# A minibinder against an Amphritea exonuclease domain-containing protein

The target is an exonuclease domain-containing protein from Amphritea, or possibly one domain of it: MNLICLDLEASGLGPHSYPIEVAWKSTAGQSDSFLINPDSVPGWDFWDEYAEELHNLCVSELREKGVTADVACQRLNEQLQGLDVLSDAWEFDSFWLSRLFEATGETMAFRLIGLPALLSPDELLTYKLICKGQWRQHRAMNDVDHIIEAVLRVHSDRDA

The starting design is a minibinder of 94 residues: QVYFDEDVTIIPAYFELDDDDDDRRRNYLLLFVLDEDGNLLYASWRDRDGDTHRVDLDRDDDGDYVDVYLADLGFDDDDDDYYESDRVTIEIER

A model of the two together, with the target as the first chain:
């Protein structure tokens, strides 16, 4: 099964929130992950201390190691153009990707799809059970690994 | 749950509630998912653990306001500040 999965971390749960970490991985072994420096976008200053407790990223680390929003968009488009990319939180990842591409004026060159595009309703229930058994670190690449693992387990069970 | 083949519009809505355990505010970001005609399909929210939850809503043809019950956001009567029958009325700017 050829699968490309993406996950994000955000500055928090607010209407002015923005992405701070992006990761994607393919079942073919290709991957990327990076932080985004919020200083690269005017007005990206919303910060939710509850979210920081989950992901353990602070603003100083984003400033030090993050790429600019322009670089983030260019990397994602160059790597993912023309592809369908899976998200297990489609509405939120779509919202935050929209914030990123709006900020730079670039058009997203790939399509985000949700789990229902791949899994039946019964398989979605099984997916959720598998995810409850996983240890989540709330960092984008680790979460991507867990999403891929769960999807592949559900897919392999189709013949059982 | 229904797989969507059509374009949708995502409209954020936001509110804060006090967390009486540690005097910190709890943020709620709801994403309202609308079809191309502006009908509300459902809302999605994310809890503090990062898990995403869907609140299935009836479609409204032209409604600009929606009530979201705190029970649908995981509250119960044991929360000191709020009851499960409480609701937040949110304006959707289409």
């Amino acid at each position: 099964m050829n699968l490309i999965c993406l996950d994000l971390e955000a500055s928090g749960l607010g209407p002015h929130s923005y992405p701070i970490e992006v990761a994607w991985k393919s079942t073919a072994g290709q991957s990327d992950s990076f932080l985004i420096n919020p200083d690269s976008v005017p007005g990206w200053d919303f910060w939710d201390e509850y979210a920081e407790e989950l992901h353990n990223l602070c603003v100083s680390e984003l400033r030090e190691k993050g790429v600019t929003a322009d670089v983030a968009c260019q990397r994602l488009n160059e790597q993912l153009q023309g592809l369908d990319v899976l998200s297990d939180a489609w509405e939120f990842d779509s919202f935050w990707l929209s914030r990123l591409f709006e900020a730079t004026g670039e058009t997203m060159a790939f399509r985000l799809i949700g789990l229902p595009a791949l899994l039946s309703p019964d398989e979605l229930l099984t997916y959720k059970l598998i995810c409850k058994g996983q240890w989540r670190q709330h960092r984008a690449m680790n979460d991507v690994d867990h999403i891929i693992e769960a999807v592949l387990r559900v897919h392999s069970d189709r013949d059982a | 749950q229904v797989y969507f083949d059509e374009d949708v519009t995502i409209i954020p809505a936001y509110f804060e509630l006090d967390d009486d355990d540690d005097d910190r505010r709890r943020n709620y970001l709801l994403l309202f998912v609308l079809d191309e005609d502006g009908n509300l399909l459902y809302a999605s929210w994310r809890d503090r653990d990062g898990d995403t939850h869907r609140v299935d809503l009836d479609r409204d043809d032209d409604g600009d306001y929606v009530d979201v019950y705190l029970a649908d956001l995981g509250f119960d009567d044991d929360d000191d500040d709020y009851y499960e029958s409480d609701r937040v009325t949110i304006e959707i700017e289409r």

The site centres on a target helix bearing Trp90, Glu91, Phe92, Phe95 and Trp96, alongside a loop running from Leu13 to Pro15. The binder lays its strands across this largely hydrophobic surface, while its loops reach a more polar patch around target Tyr50 and Glu53. All structures and binding effects here are computed, and only experiments could confirm them. Every mutation is in the binder, and each trial builds on the best design so far.

## The aromatic helix and its borders

Trial 1 changes isoleucine 10 to lysine, arginine 48 to phenylalanine and aspartate 49 to valine. The isoleucine rests against target Trp90 and Glu91, the arginine against target Tyr50, and the aspartate makes a backbone hydrogen bond with target His138. Predicted affinity falls sharply, and the starting design stays. The binder sits in a different pose, with none of the new residues in lasting contact. Putting a charge on an aromatic surface may be costly, but the two loop mutations could matter as much.

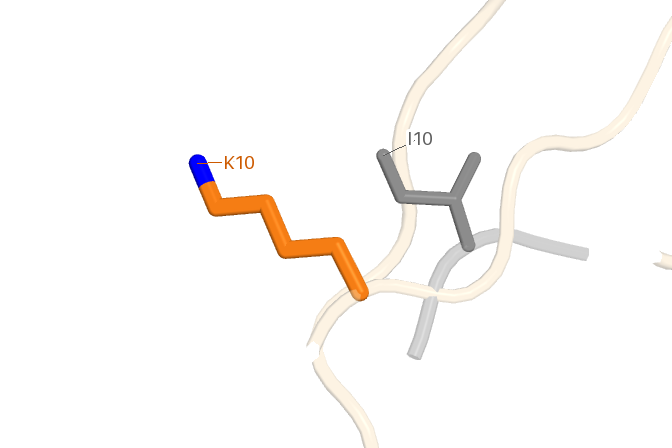
Isoleucine 10 to lysine, with the old binder overlaid on the new pose; old side chains are gray, new ones orange and target residues blue, though none is near enough to appear here. In every panel, a dashed line is a polar contact in that particular model; some don't hold up in repeat predictions, and the text doesn't count them.

Trial 2 changes glutamate 6 to arginine, serine 44 to alanine and arginine 46 to isoleucine. The glutamate has no regular partner, the serine meets target Glu91, and binder Arg46 lies over target Leu13, Phe92 and Trp96. This design is predicted to bind more tightly, and all three mutations carry forward. Binder Ala44 still meets Glu91, Ile46 covers target Leu13 and Phe92, and Arg6 stays off the interface. Less polar side chains plausibly suit this surface, although no single mutation can be credited.

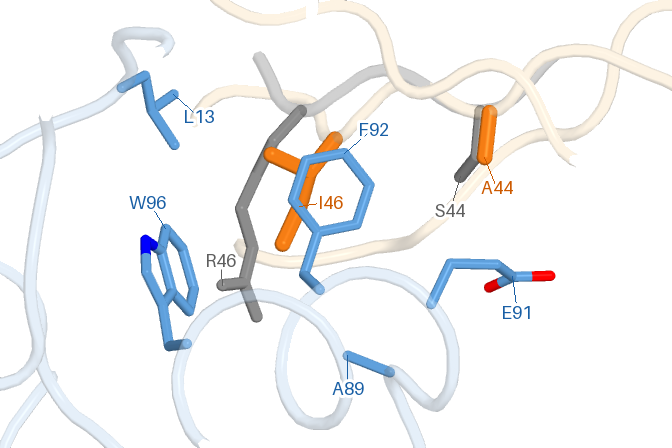
Arginine 46 to isoleucine and serine 44 to alanine, beside target Leu13, Glu91, Phe92 and Trp96.

Trial 3 changes tyrosine 3 to valine and valine 8 to phenylalanine. The tyrosine grazes target Leu112 to Gly114, and binder Val8 leans on target Trp90. Predicted binding is essentially unchanged, so neither is kept. Binder Val3 only brushes the target, and Phe8 meets the same tryptophan, with no sign that the larger ring adds anything.

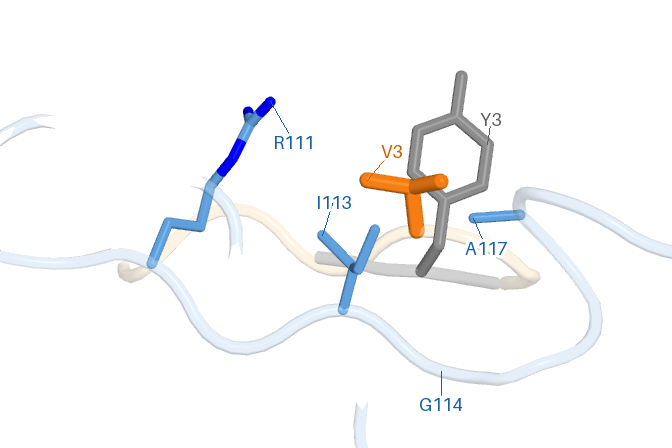
Tyrosine 3 to valine, near target Arg111, Ile113, Gly114 and Ala117.

Trial 4 changes phenylalanine 4 to aspartate, tryptophan 45 to phenylalanine and tyrosine 83 to aspartate. Binder Phe4 skims target Trp90 and Arg111, binder Trp45 skims target Phe92, and the tyrosine makes no lasting contact. The set is predicted to improve binding and becomes the best design so far. Binder Asp4 hydrogen-bonds to the backbone of target Gly114, while Phe45 stays marginal and Asp83 unengaged. Elsewhere, binder Asp19 and Arg24 gain hydrogen bonds to target Tyr50, and some packing against target Gly14 and Pro15 is lost. The new polar bonds may outweigh that loss.

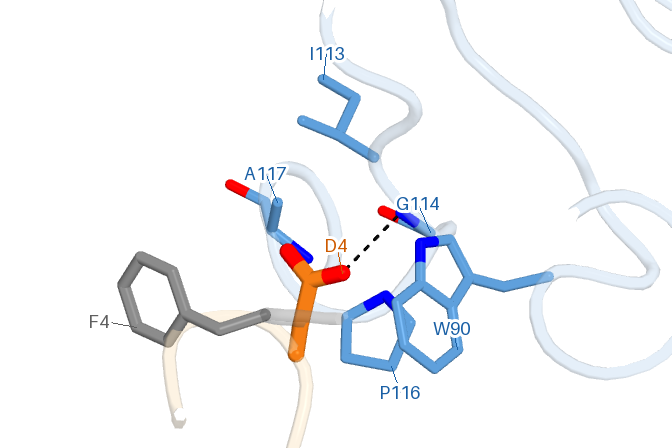
Phenylalanine 4 to aspartate, with the old binder overlaid on the new pose, near target Trp90, Gly114 and Pro116.

## The hydrophobic centre and the Tyr50 patch

Trial 5 changes leucine 29 to phenylalanine and isoleucine 46 to glycine. Both old residues touch target Leu13, Phe92 and Trp96, and the leucine also reaches Phe95. The pair is predicted to impair binding and is dropped. Binder Phe29 picks up target Gly14 and Pro15 but leaves Trp96, and binder Gly46 hardly reaches the surface. The pose shifts, breaking polar links to target Tyr50 and Glu49. Added bulk beside a new gap probably unsettles the fit.

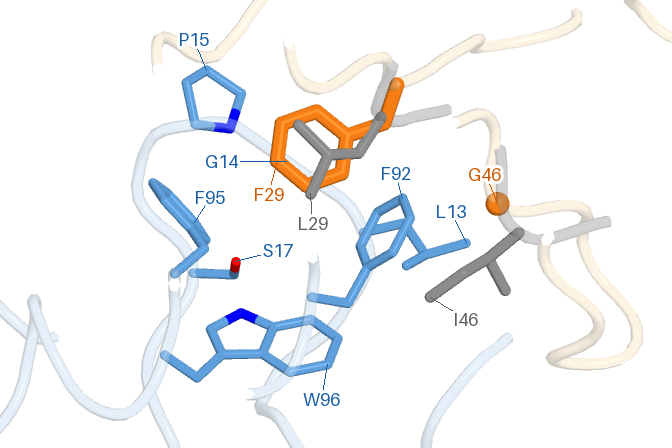
Leucine 29 to phenylalanine and isoleucine 46 to glycine, among target Leu13, Pro15, Phe92, Phe95 and Trp96.

Trial 6 changes aspartate 19 to isoleucine and arginine 24 to lysine. Both old residues hydrogen-bond to target Tyr50, and the arginine forms salt bridges with target Glu49 and Glu53. The variant is predicted to bind more weakly and is set aside. Binder Ile19 loses contact, Lys24 holds only target Glu49, and binder Asp22 also loses its bond to the tyrosine. The likely cost is this polar network: isoleucine's side chain cannot hydrogen-bond, and lysine spans several partners less readily than arginine.

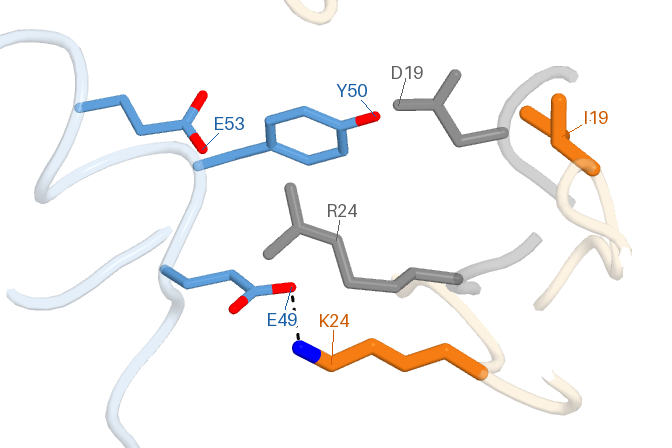
Arginine 24 to lysine and aspartate 19 to isoleucine, with target Glu49, Tyr50 and Glu53.

Trial 7 changes aspartate 5 to tryptophan, valine 33 to histidine and threonine 52 to isoleucine. On the target, the aspartate pairs with Arg111, the valine grazes Glu91 and the threonine touches Phe92. Predicted affinity falls steeply, and nothing is kept. Binder Trp5 spreads over target Trp90, Ser94, Ser98 and Met108, His33 meets target Glu91, and Ile52 adds target Ala89. However, binder Val8 and Ile10 both come off Trp90, suggesting that the bulky tryptophan displaces existing packing.

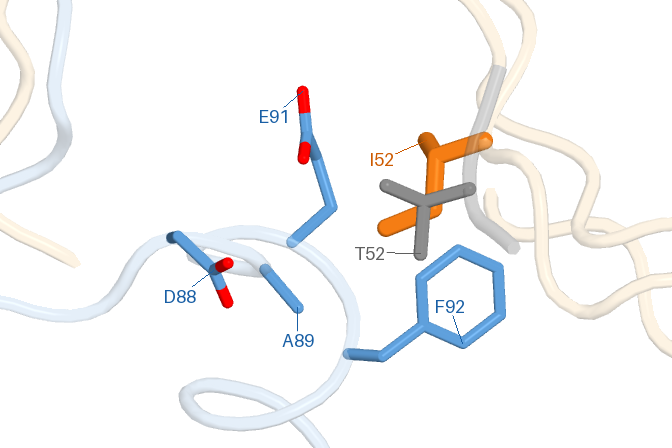
Threonine 52 to isoleucine, beside target Asp88, Ala89, Glu91 and Phe92.

Trial 8 changes asparagine 27 to aspartate, leucine 29 to isoleucine and leucine 31 to valine. The asparagine touches target Phe46, while the leucines share target Phe92 and Phe95 and between them reach Leu13, Glu91 and Trp96. The result is predicted to bind far worse and is discarded. Binder Asp27 only brushes target Leu13, and neither Ile29 nor Val31 reaches target Phe95 or Trp96. Side chains that branch close to the backbone may lack leucine's reach, though the added charge could contribute.

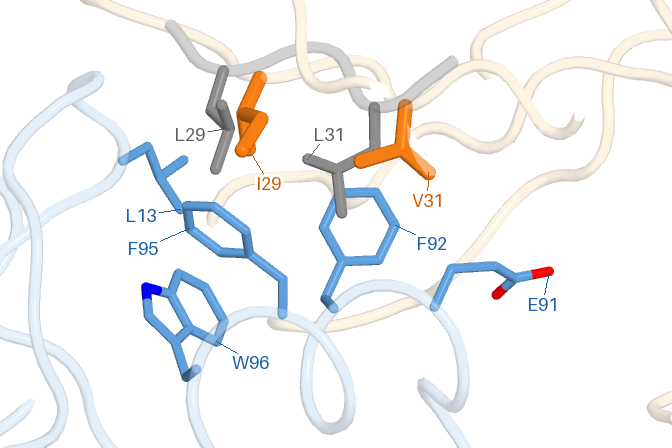
Leucine 29 to isoleucine and leucine 31 to valine, with target Leu13, Glu91, Phe92, Phe95 and Trp96.

Trial 9 changes arginine 26 to lysine, valine 33 to methionine and threonine 52 to isoleucine. The arginine lies against target Tyr50, the valine just reaches target Glu91 and the threonine meets target Phe92. Predicted affinity holds level, and the best design so far stands. Binder Lys26 keeps the tyrosine contact, Met33 touches target Trp90 and Glu91, and Ile52 again adds target Ala89. That isoleucine is therefore unlikely to explain trial 7 by itself.

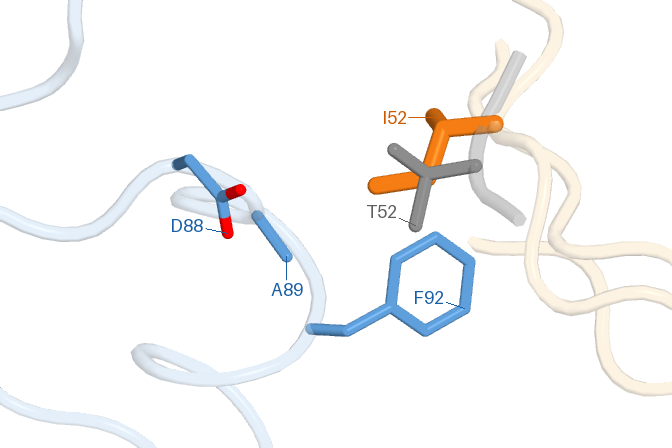
Threonine 52 to isoleucine, near target Asp88, Ala89 and Phe92.

Trial 10 changes aspartate 4 to phenylalanine, arginine 26 to aspartate and leucine 29 to tryptophan. The old residues respectively bond to target Gly114, touch target Tyr50 and occupy the hydrophobic centre. Predicted affinity falls, so the set is dropped. Binder Phe4 trades the hydrogen bond for contact with target Trp90, Asp26 disengages, and Trp29 adds target Gly14 and Pro15. As in trial 5, an aromatic residue at binder position 29 accompanies a shifted pose and broken links to target Tyr50 and Glu49, hinting that a ring is too bulky here.

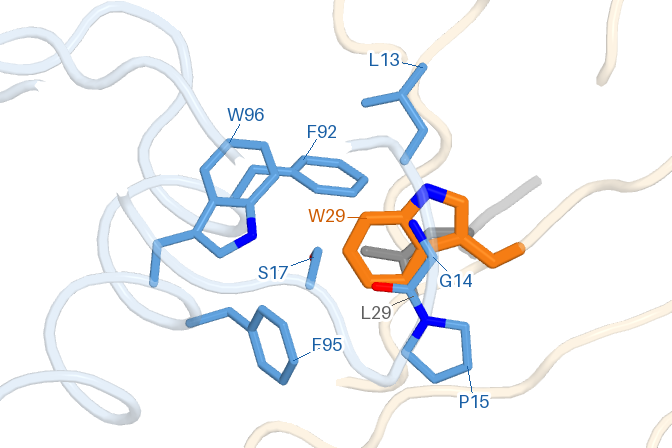
Leucine 29 to tryptophan, among target Leu13, Gly14, Pro15, Phe92, Phe95 and Trp96.

Trial 11 changes leucine 29 to methionine and isoleucine 46 to methionine, at positions that together cover target Leu13, Phe92, Phe95 and Trp96. The design is predicted to bind about as well as before and is not adopted. Both methionines retain their predecessors' partners, probably because a flexible nonpolar chain can adapt to the same space.

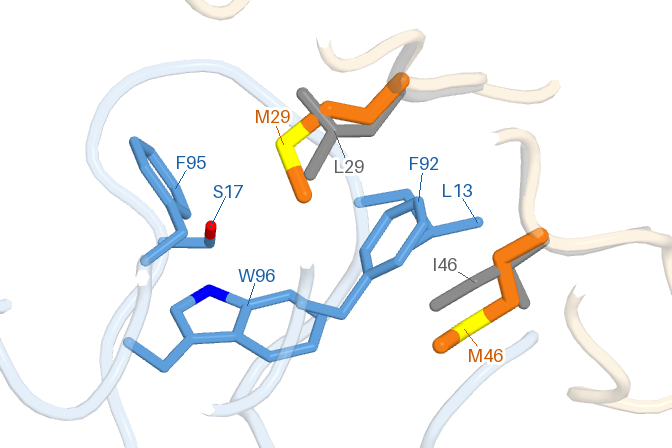
Leucine 29 and isoleucine 46 each to methionine, with target Leu13, Phe92, Phe95 and Trp96.

## Around target Trp90, Glu91 and Phe92

Trial 12 changes isoleucine 10 to asparagine and leucine 31 to phenylalanine. The isoleucine contacts target Trp90 and Glu91, and the leucine target Glu91, Phe92 and Phe95. These mutations are predicted to impair binding and are left behind. All those partners remain, and binder Asn10 even adds a hydrogen bond to the backbone of target Glu91, so the contacts do not explain the decline.

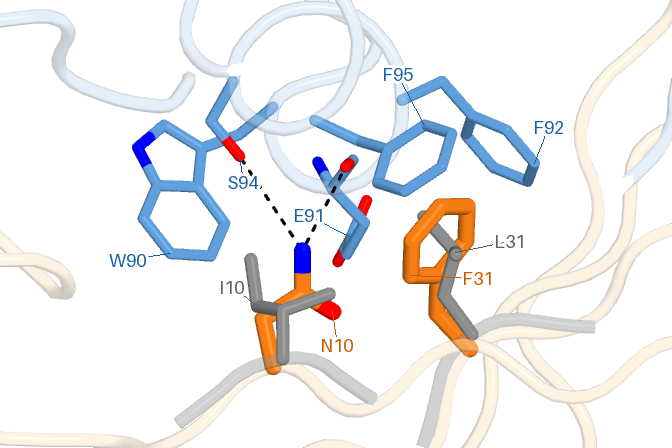
Isoleucine 10 to asparagine and leucine 31 to phenylalanine, along target Trp90, Glu91, Phe92 and Phe95.

Trial 13 changes aspartate 5 to serine and threonine 52 to serine. The aspartate has a salt bridge to target Arg111, and the threonine rests on target Phe92. Predicted binding scarcely moves, and the pair is not taken up. Binder Ser5 meets target Trp90, and Ser52 touches target Ala89 and Phe92. Binder Asp4 takes over the salt bridge, which may offset its loss at position 5.

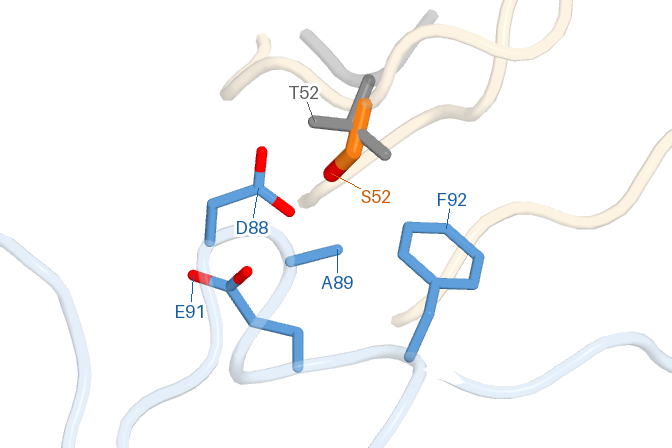
Threonine 52 to serine, beside target Asp88, Ala89, Glu91 and Phe92.

Trial 14 changes isoleucine 46 to arginine and threonine 52 to asparagine. Both old residues touch target Phe92, and the isoleucine also covers Leu13 and Trp96. Predicted affinity is about the same, leaving the best design so far in place. Both replacements keep target Phe92, and the arginine also keeps Leu13, perhaps through its long aliphatic stem. This cautions against crediting trial 2 to isoleucine alone.

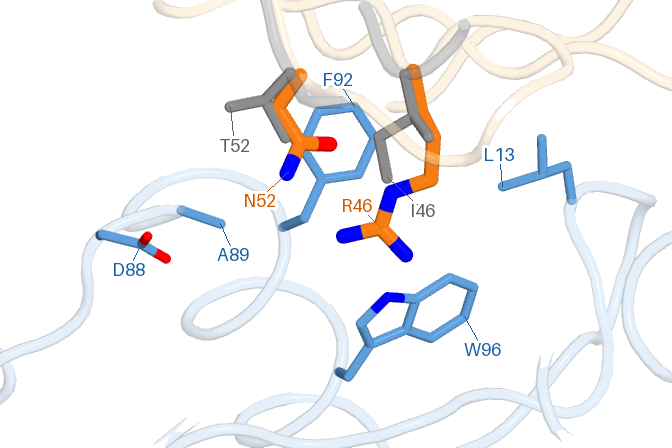
Isoleucine 46 to arginine and threonine 52 to asparagine, near target Leu13, Ala89, Phe92 and Trp96.

Trial 15 changes leucine 31 to phenylalanine, alanine 44 to isoleucine and isoleucine 46 to methionine. All three old residues contact target Phe92, and the first two also meet Glu91. The variant is predicted to bind more weakly and is not kept. Binder Ile44 retains its partners, but Phe31 leaves target Glu91, Met46 holds only target Phe92, and hydrogen bonds to target Tyr50 break. Crowding is a plausible cause. Both designs with binder Phe31 fare worse, though neither tests it alone.

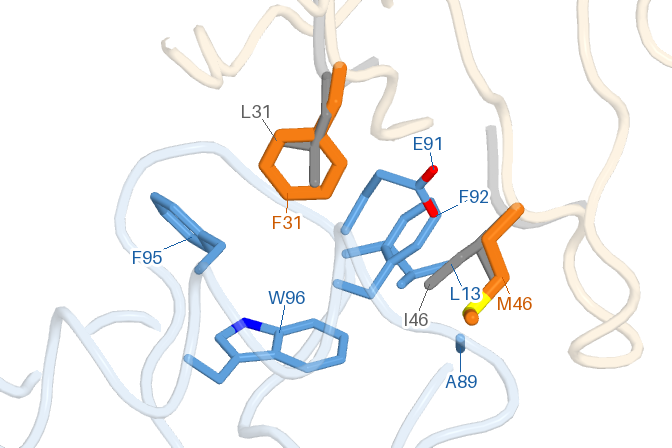
Leucine 31 to phenylalanine and isoleucine 46 to methionine, with target Leu13, Glu91, Phe92, Phe95 and Trp96.

Trial 16 changes aspartate 5 to serine and aspartate 61 to arginine. The first aspartate pairs with target Arg111, while the second has no stable target partner. Predicted affinity rises, and both mutations are kept. Binder Ser5 and Tyr3 settle against target Trp90 as binder Ile10 leaves it, and Arg61 stays clear of the target. The same serine brings no gain in trial 13 with a different companion mutation, so the contacts leave the cause unresolved.

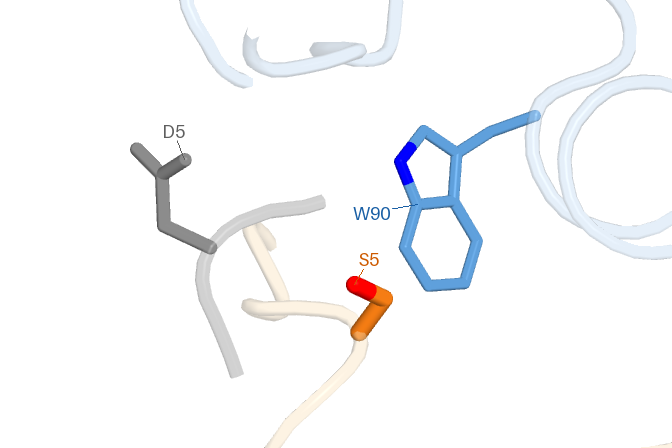
Aspartate 5 to serine beside target Trp90, with the old binder overlaid on the new pose.

## The interface as a whole

The best design overall combines trials 2, 4 and 16 and is predicted to bind far more tightly than the start: QVYDSRDVTIIPAYFELDDDDDDRRRNYLLLFVLDEDGNLLYAAFIDRDGDTHRVDLDRDRDGDYVDVYLADLGFDDDDDDYDESDRVTIEIER

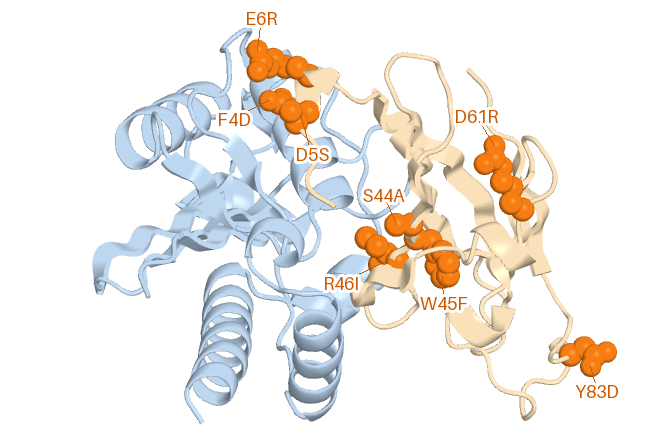
The final complex, with the target pale blue, the binder pale orange and side chains that differ from the start as orange spheres.

The predictions favor a nonpolar binder centre of moderate size over target Leu13, Phe92, Phe95 and Trp96: leucines at 29 and 31, alanine at 44 and isoleucine at 46. Methionine appears tolerated at 29 and 46, as does arginine at 46, and position 52 accepts several side chains. Around this centre, binder Ile10 and Pro12 cover target Phe95, binder Tyr3, Ser5 and Val8 meet target Trp90, and binder Tyr42, never varied, hydrogen-bonds to target Glu91.

At the polar patch, they favor binder Arg24 bridging target Glu49 and Glu53, with binder Asp19, Asp22 and a long basic residue at 26 around target Tyr50.

The changes to avoid, all judged in combination with others, are aromatic rings or branching near the backbone at binder positions 29 and 31, bulk at 44, glycine at 46, lysine or asparagine at 10, and tryptophan at 5. Extra local packing tends to accompany weaker predicted binding when the hydrogen bonds to target Tyr50 are lost along the way.